# Fitting an antibody Fv to an acidic face of acyl carrier protein

Carboxylates are awkward to bind: they are well hydrated, and covering one is costly unless the binder supplies hydrogen bonds or a positive charge. This site, on an acyl carrier protein from Actinomycetes, is crowded with them, with a few hydrophobic side chains in between. Nothing here rests on binding measurements; every structure and effect is a prediction.

Target: MTDVYQQLVEILTTRFETEPDEIGPDVTFEELDLDSLFMVELALVLQKEFNVKIADEDATPRTTIGALAGVIEASLSRAA

Starting Fv: VH: DVQLKQSGPGLVQPSQSLSITCTVSGFSLSSKSVHWVRQSPGKGLEWLGVIWSGGGTRYNAAFISRLTISKDNSKSQVFFKMNSLQANDTGIYYCGRLIGGGEPYYWGQGTSVTVSS VL: DIQMTQTTSSLSASLGDRVTISCRASQDIYNALNWYQQKPDGTVKLLIYYTSNLQSGVPSRFSGSGSGTDYSLTISNLEQEDIATYFCQQYFKYPRTFGGGTKLEIK

Modelled complex:
Amino acid sequence: MTDVYQQLVEILTTRFETEPDEIGPDVTFEELDLDSLFMVELALVLQKEFNVKIADEDATPRTTIGALAGVIEASLSRAA
Amino acid sequence: DVQLKQSGPGLVQPSQSLSITCTVSGFSLSSKSVHWVRQSPGKGLEWLGVIWSGGGTRYNAAFISRLTISKDNSKSQVFFKMNSLQANDTGIYYCGRLIGGGEPYYWGQGTSVTVSS
Amino acid sequence: DIQMTQTTSSLSASLGDRVTISCRASQDIYNALNWYQQKPDGTVKLLIYYTSNLQSGVPSRFSGSGSGTDYSLTISNLEQEDIATYFCQQYFKYPRTFGGGTKLEIK
């Protein structure tokens, strides 16, 4: 979780220009004023970077940043 | 250079409101967040709240019913208003950045607030 | 909320000494930990961010380490200007929370 979460934070801050102070595991993307279109783009980047599949229902504006990292971690564990 | 300068009254009567203005320079409020923290003898440093770059706020649950943080990006000002002050609200109130990297910075100089009867 | 604990509230040391200040989190904070210095005049500045990164303009005699729930700030070769209170602060999640502080005095 820690390594994946930190990589997710790095992607958000460097590629999507999200203010680092506004990121946290209990923060939702909609709280950051990020919409469904953003989530589609983010999911595509994350699937490529981690070589995983992310279901649409797991990457919505209501999803917390921590929960999204957890989805990725679970997918990486199954592929191992 | 990043600077945060505070203004506001230092002596407040019980049940009155506290208003502090934090004027920032060296960064844009439209891109960066500003936090409020107080220091008191009984409770040390307490985080009170934050205003995010887009105007969203998060508050300490103990203060949410009486605290409002707002800003004017064009004036580089963040406004802190807390209602219904009591004696245990006596302390030093700071505005500041709570994130590292970039240029060196200090918190605001602090506003000493005394709530007397 | 994440509780941050600095069990040592006051510490005395001599010029030139090496001191270590401890900070413990009530849960894993994944290295999202800052250290601040508050001088006697009340001025506060950031020293260390993300556990071990030295903020620009901070002397290299300051260093940070730790992981999980246990973190520390080390000051080597103490100087007179290091008289201050030192606070840890987690930024893993909201609300942000601080340790109780460790006041450093030079005897």

Numbering is sequential along each chain. Binder residues are marked heavy or light, and unmarked residues are the target's. Each round is built on, and compared with, the best design so far.

## Round 1: heavy S33R + heavy H35N + heavy R58N + light K93H

Heavy S33 and heavy H35 hydrogen-bond to D21, heavy R58 pairs with E31, and light K93 rests on P25. The variant ranks far lower, so the starting design stays. No reliable pose emerges, though crowding near D21 and loss of the E31 salt bridge are plausible causes.

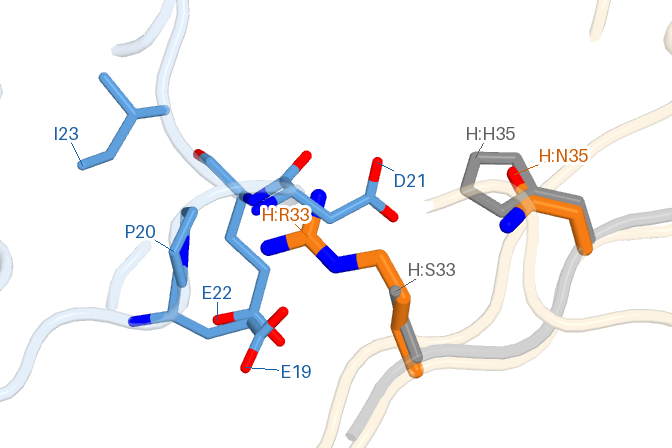
Heavy S33R + heavy H35N overlaid on the earlier pose near D21 and E22, with old side chains gray, new ones orange and target residues blue. Throughout, dashed lines are the polar contacts of just the one model drawn; the text counts only contacts that most of the models share.

## Round 2: heavy H35N + light A32F + light F92Y + light K93S

Heavy H35 bonds to D21, light F92 lies against Y5 and P25, light K93 touches P25, and light A32 makes no lasting contact. Predicted binding is improved, and all four mutations carry forward.

Light F32 now covers Y5, Q6 and V9, while the other three keep their partners. Burying that helix surface probably outweighs a lost salt bridge between heavy K32 and E19, although no mutation is tested alone.

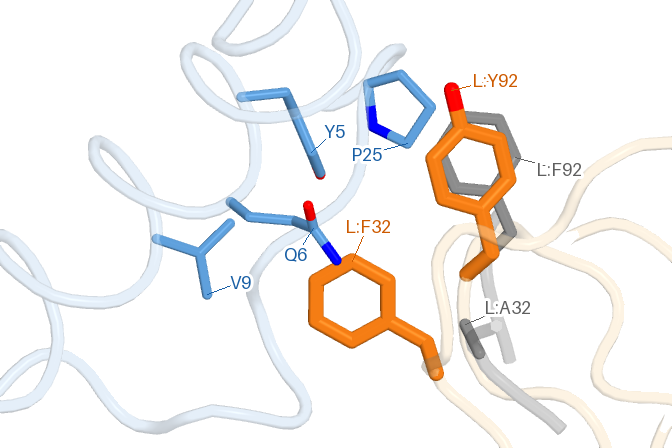
Light F92Y + light A32F beside Y5, Q6, V9 and P25.

## Round 3: heavy S53K + heavy I99H

Heavy S53 hydrogen-bonds to E22, and heavy I99 sits against P20 and D21. The pair ranks higher and becomes the best design so far.

Heavy K53 forms a salt bridge with E22 and reaches the E17 backbone, while heavy H99 retains only P20. A long, positive side chain should suit this acidic patch, but the two mutations share the credit.

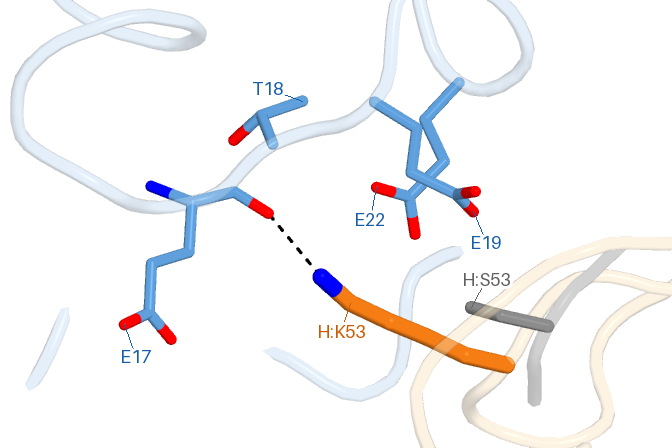
Heavy S53K among E17, E19 and E22.

## Round 4: heavy G54Q + heavy G56F + heavy L98K + light Y92T

Heavy G54 grazes L32 and D33, heavy G56 brushes E31, and heavy L98 just reaches D21; light Y92 leans on Y5 and P25. The predicted effect is strongly negative, and the set is dropped. With no dependable pose, I can only suspect that the glycine positions lack room or that threonine covers too little.

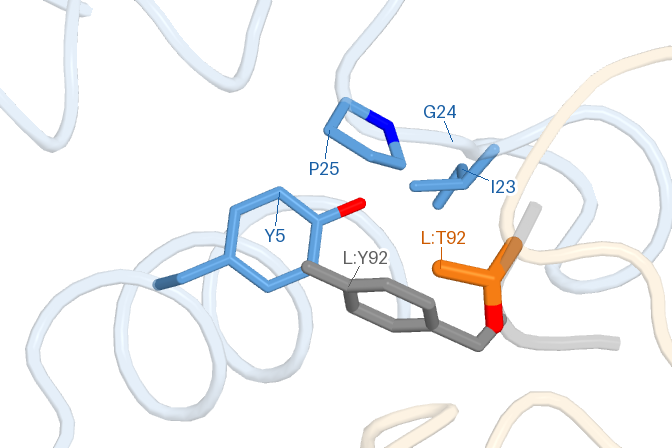
Light Y92T near Y5 and P25.

## Round 5: heavy W52Y + heavy K53S + heavy H99T + light F32G

Heavy W52 spans E22, V27, E31 and L32 and bonds to the D21 backbone. Heavy K53 holds E17 and E22, heavy H99 touches P20, and light F32 covers Y5, Q6 and V9. This combination ranks much worse and is discarded.

Heavy Y52 loses D21 and V27, heavy S53 gives up the salt bridge, and light G32 leaves the helix bare. Those losses likely swamp heavy T99's new backbone bond to D21.

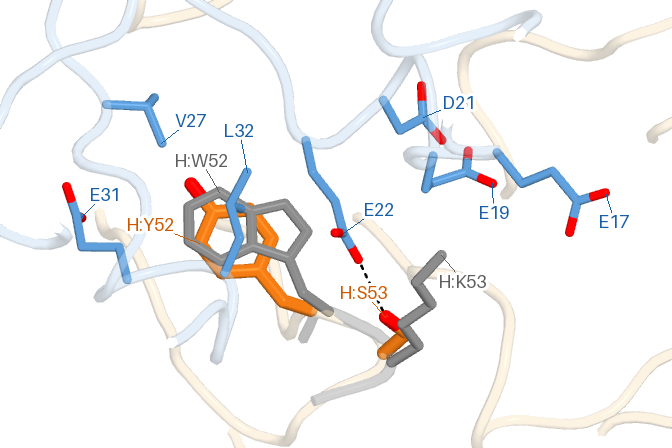
Heavy W52Y + heavy K53S near D21, E22, V27 and L32.

## Round 6: heavy K53S + heavy H99V + light S93N + light Y94F

Heavy K53 pairs with E22, heavy H99 meets P20, and light S93 meets P25. Light Y94 touches V27 and bonds to the D21 backbone. Predicted binding is sharply reduced, so nothing is kept.

Heavy V99 bonds to D21 through its backbone and light N93 reaches D26, while light F94 keeps V27 but loses its hydrogen bond. The missing lysine, shared with round 5, is a reasonable suspect.

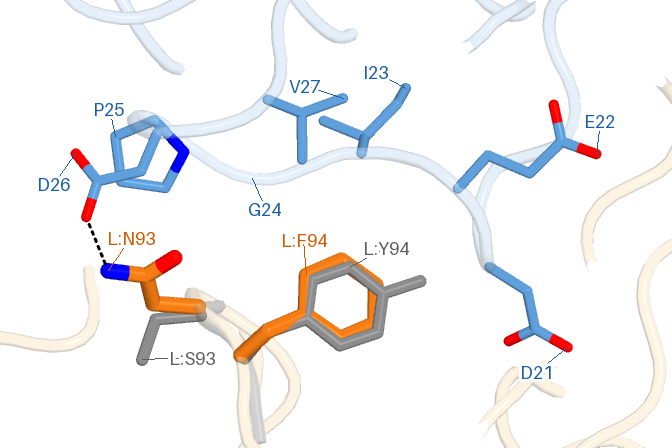
Light Y94F + light S93N near D21, P25, D26 and V27.

## Round 7: heavy S33Y + heavy N35Y + heavy R58K + light Y91W

Heavy S33 bonds to E19 and D21, heavy N35 bonds to D21, heavy R58 bridges D26 and E31, and light Y91 rests on P20. The variant ranks far lower and is set aside.

All three new rings contact D21, but heavy K58 scarcely reaches either acid. Lysine keeps the charge yet apparently cannot match arginine's broad guanidinium group, and the rings may hinder hydration of D21.

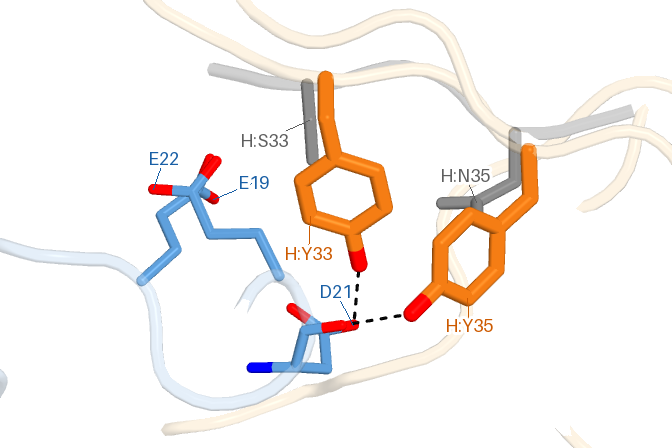
Heavy S33Y + heavy N35Y around E19, D21 and E22.

## Round 8: heavy K53N + light F32L + light Y92H + light Y94G

Heavy K53 engages E17 and E22, while light F32, light Y92 and light Y94 line Y5, Q6, V9, P25 and V27. The changes are expected to hurt badly and are not kept. No trustworthy pose is found, perhaps because a positive charge and much aromatic surface vanish together.

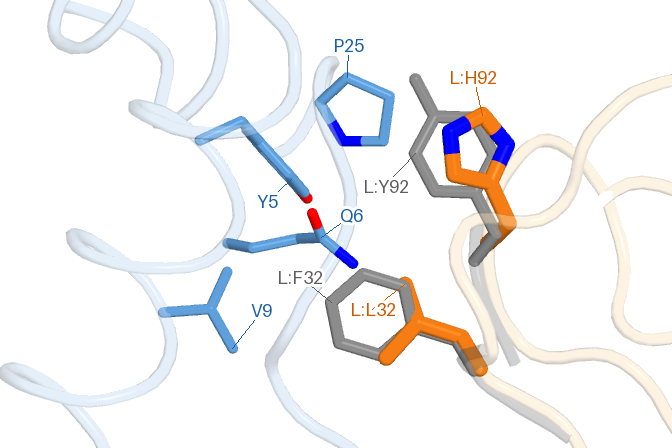
Light F32L + light Y92H overlaid on the earlier pose beside Y5, V9 and P25.

## Round 9: heavy R97Y + light Y30S + light F32Y + light Y94R

Heavy R97 pairs with E19, light Y30 lies on T2 and Q6, light F32 covers the helix, and light Y94 contacts D21 and V27. The design ranks much worse and is dropped. Its pose is too uncertain to interpret, though removing E19's charged partner could be costly.

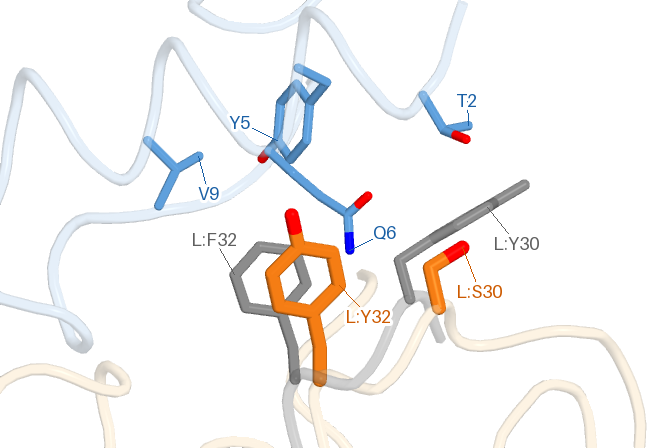
Light F32Y + light Y30S overlaid on the earlier pose by T2, Y5, Q6 and V9.

## Round 10: heavy K32H + heavy W52Y + heavy K53N + heavy R97N

Heavy K32 skims E19, heavy R97 pairs with it, and heavy W52 and heavy K53 flank E22. The predicted effect is heavily negative, leaving the round 3 design in place.

The Fv docks differently: heavy Y52 moves to E17, E19 and P20, heavy N53 bonds to the E19 backbone, and the other two make no stable contact. Stripping positive charge probably undermines the earlier pose.

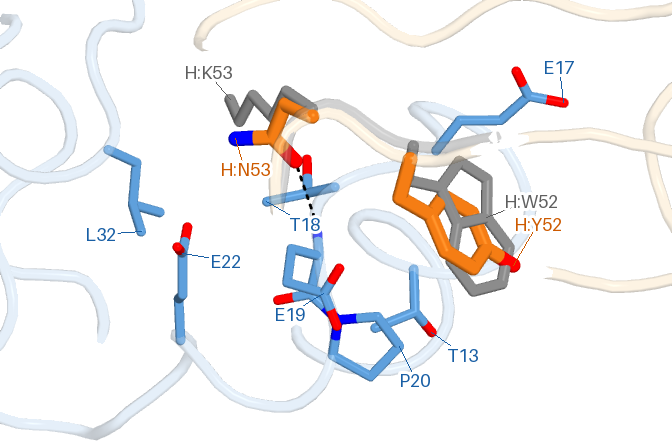
Heavy W52Y + heavy K53N near E17, E19 and P20, with the old binder overlaid on the new pose.

## Round 11: heavy S33R + heavy G54L + light Y50F + light Y91H

Heavy S33 bonds to E19 and D21, heavy G54 grazes L32 and D33, light Y50 bonds to Q6, and light Y91 touches P20. The variant ranks far lower and is discarded. As in round 1, heavy R33 comes with no credible pose, hinting that a favorable charge is of little use without room for it.

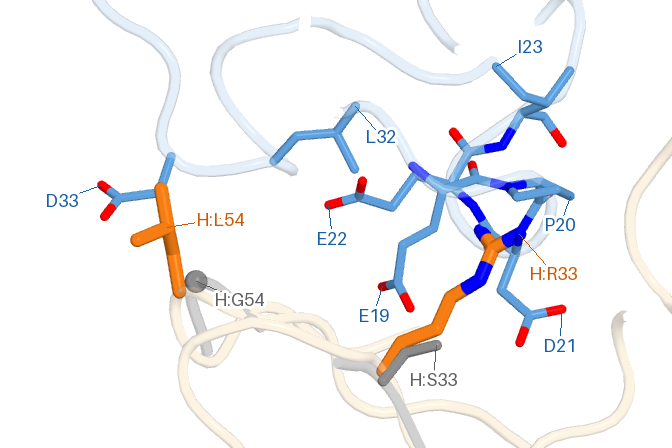
Heavy S33R + heavy G54L overlaid on the earlier pose near E19, D21, L32 and D33.

## Round 12: heavy H99T + heavy G101K + light F32Y + light Y94F

Heavy H99 touches P20, and heavy G101 has no regular partner. Light F32 covers the helix, and light Y94 contacts D21 and V27. The set is expected to help and becomes the best design so far.

Heavy K101 pairs with E10 and lies against T13, while the backbones of heavy T99 and heavy L98 bond to D21. Light Y32 keeps the helix contacts and light F94 keeps V27. The new salt bridge is a tempting explanation but is not isolated. The other three mutations all appeared in lower-ranked sets, so those rounds say little about them individually.

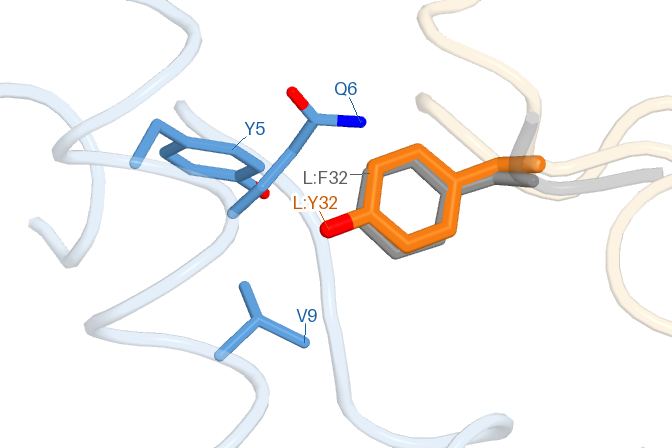
Light F32Y against Y5, Q6 and V9.

## Round 13: heavy S31H + heavy W52E + light Y32L + light Y92F

Heavy S31 brushes E19, heavy W52 spans E22, V27, E31 and L32, and light Y32 and light Y92 share Y5. Predicted binding is greatly reduced, and the set is rejected.

Heavy E52 puts a negative charge beside E22 and abandons V27 and L32, a likely double penalty. Light L32 loses Q6, while the other two keep their contacts.

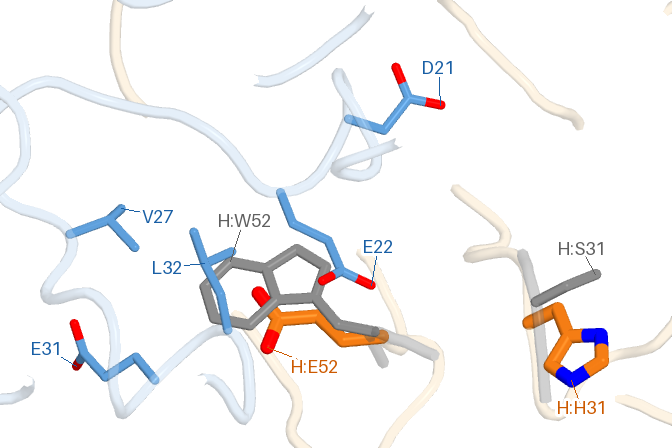
Heavy W52E + heavy S31H, with D21, E22, V27 and L32 shown.

## Round 14: heavy S31K + heavy S33G + heavy L98A + light F94R

Heavy S31 skims E19, heavy S33 bonds to it, heavy L98's backbone bonds to D21, and light F94 rests on V27. The design ranks far worse and goes no further. There is no convincing pose to explain why, but arginine seems a poor partner for nonpolar V27.

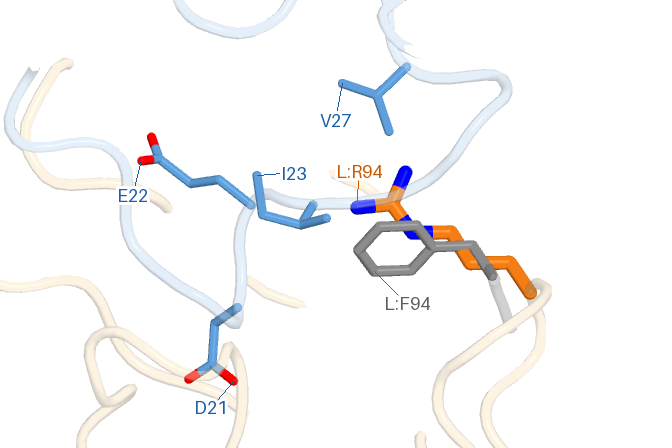
Light F94R overlaid on the earlier pose near D21 and V27.

## Round 15: heavy S33G + heavy N35H + heavy W52L + light Y32F

Heavy S33 bonds to E19, heavy N35 bonds to D21, heavy W52 reaches from D21 to L32, and light Y32 covers the helix. The predicted effect is strongly negative, so none of these is kept.

Heavy L52 holds only E22 and E31, heavy G33 trades E19 for E22, and heavy K53 loses its salt bridge. Heavy H35 and light F32 still meet their partners, which points toward the shrunken side chains at heavy 33 and heavy 52.

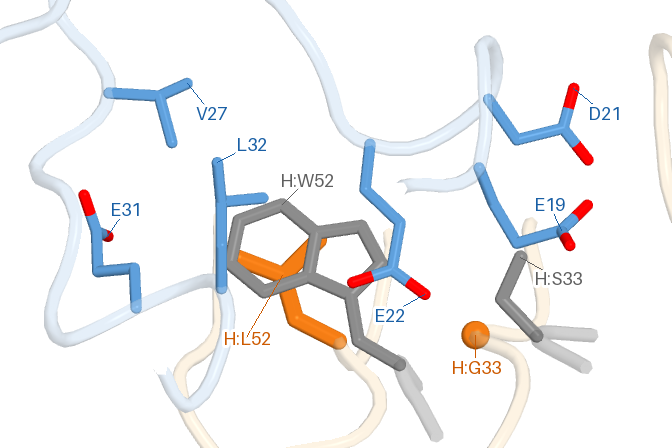
Heavy W52L + heavy S33G near E19, E22, V27 and L32.

## What this target wants from a binder

The best design overall comes from round 12 and ranks far higher than the start, with a confidently predicted interface. It carries heavy H35N + heavy S53K + heavy I99T + heavy G101K + light A32Y + light F92Y + light K93S + light Y94F.

Final Fv: VH: DVQLKQSGPGLVQPSQSLSITCTVSGFSLSSKSVNWVRQSPGKGLEWLGVIWKGGGTRYNAAFISRLTISKDNSKSQVFFKMNSLQANDTGIYYCGRLTGKGEPYYWGQGTSVTVSS VL: DIQMTQTTSSLSASLGDRVTISCRASQDIYNYLNWYQQKPDGTVKLLIYYTSNLQSGVPSRFSGSGSGTDYSLTISNLEQEDIATYFCQQYYSFPRTFGGGTKLEIK

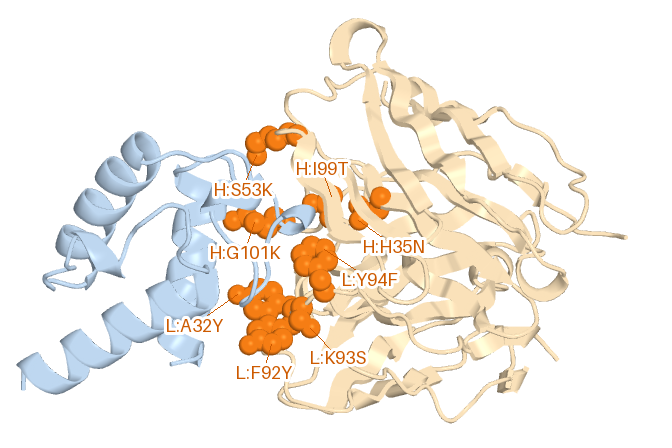
The final complex, with the target pale blue, the binder pale orange and side chains that differ from the start as orange spheres.

Mutations always came in groups, so position-level advice is inference. The predictions favor well-placed positive charges: heavy K53 at E22, heavy R58 at D26 and E31, heavy R97 at E19, and heavy K101 at E10. Beside E19 and D21 they favor compact hydrogen-bonding residues, heavy S33 and heavy N35, supported by the backbone of heavy 98 and heavy 99.

They also favor rings over the less polar patches: heavy W52 on V27 and L32, light Y30 and an aromatic light 32 along the first helix, light Y92 on Y5 and P25, and an aromatic light 94 on V27.

The changes to avoid, going by the predictions, are replacing heavy W52 (especially with an acid), removing those positive charges, putting bulk or glycine at heavy 33, enlarging heavy G54, and swapping the light-chain rings for small or charged side chains.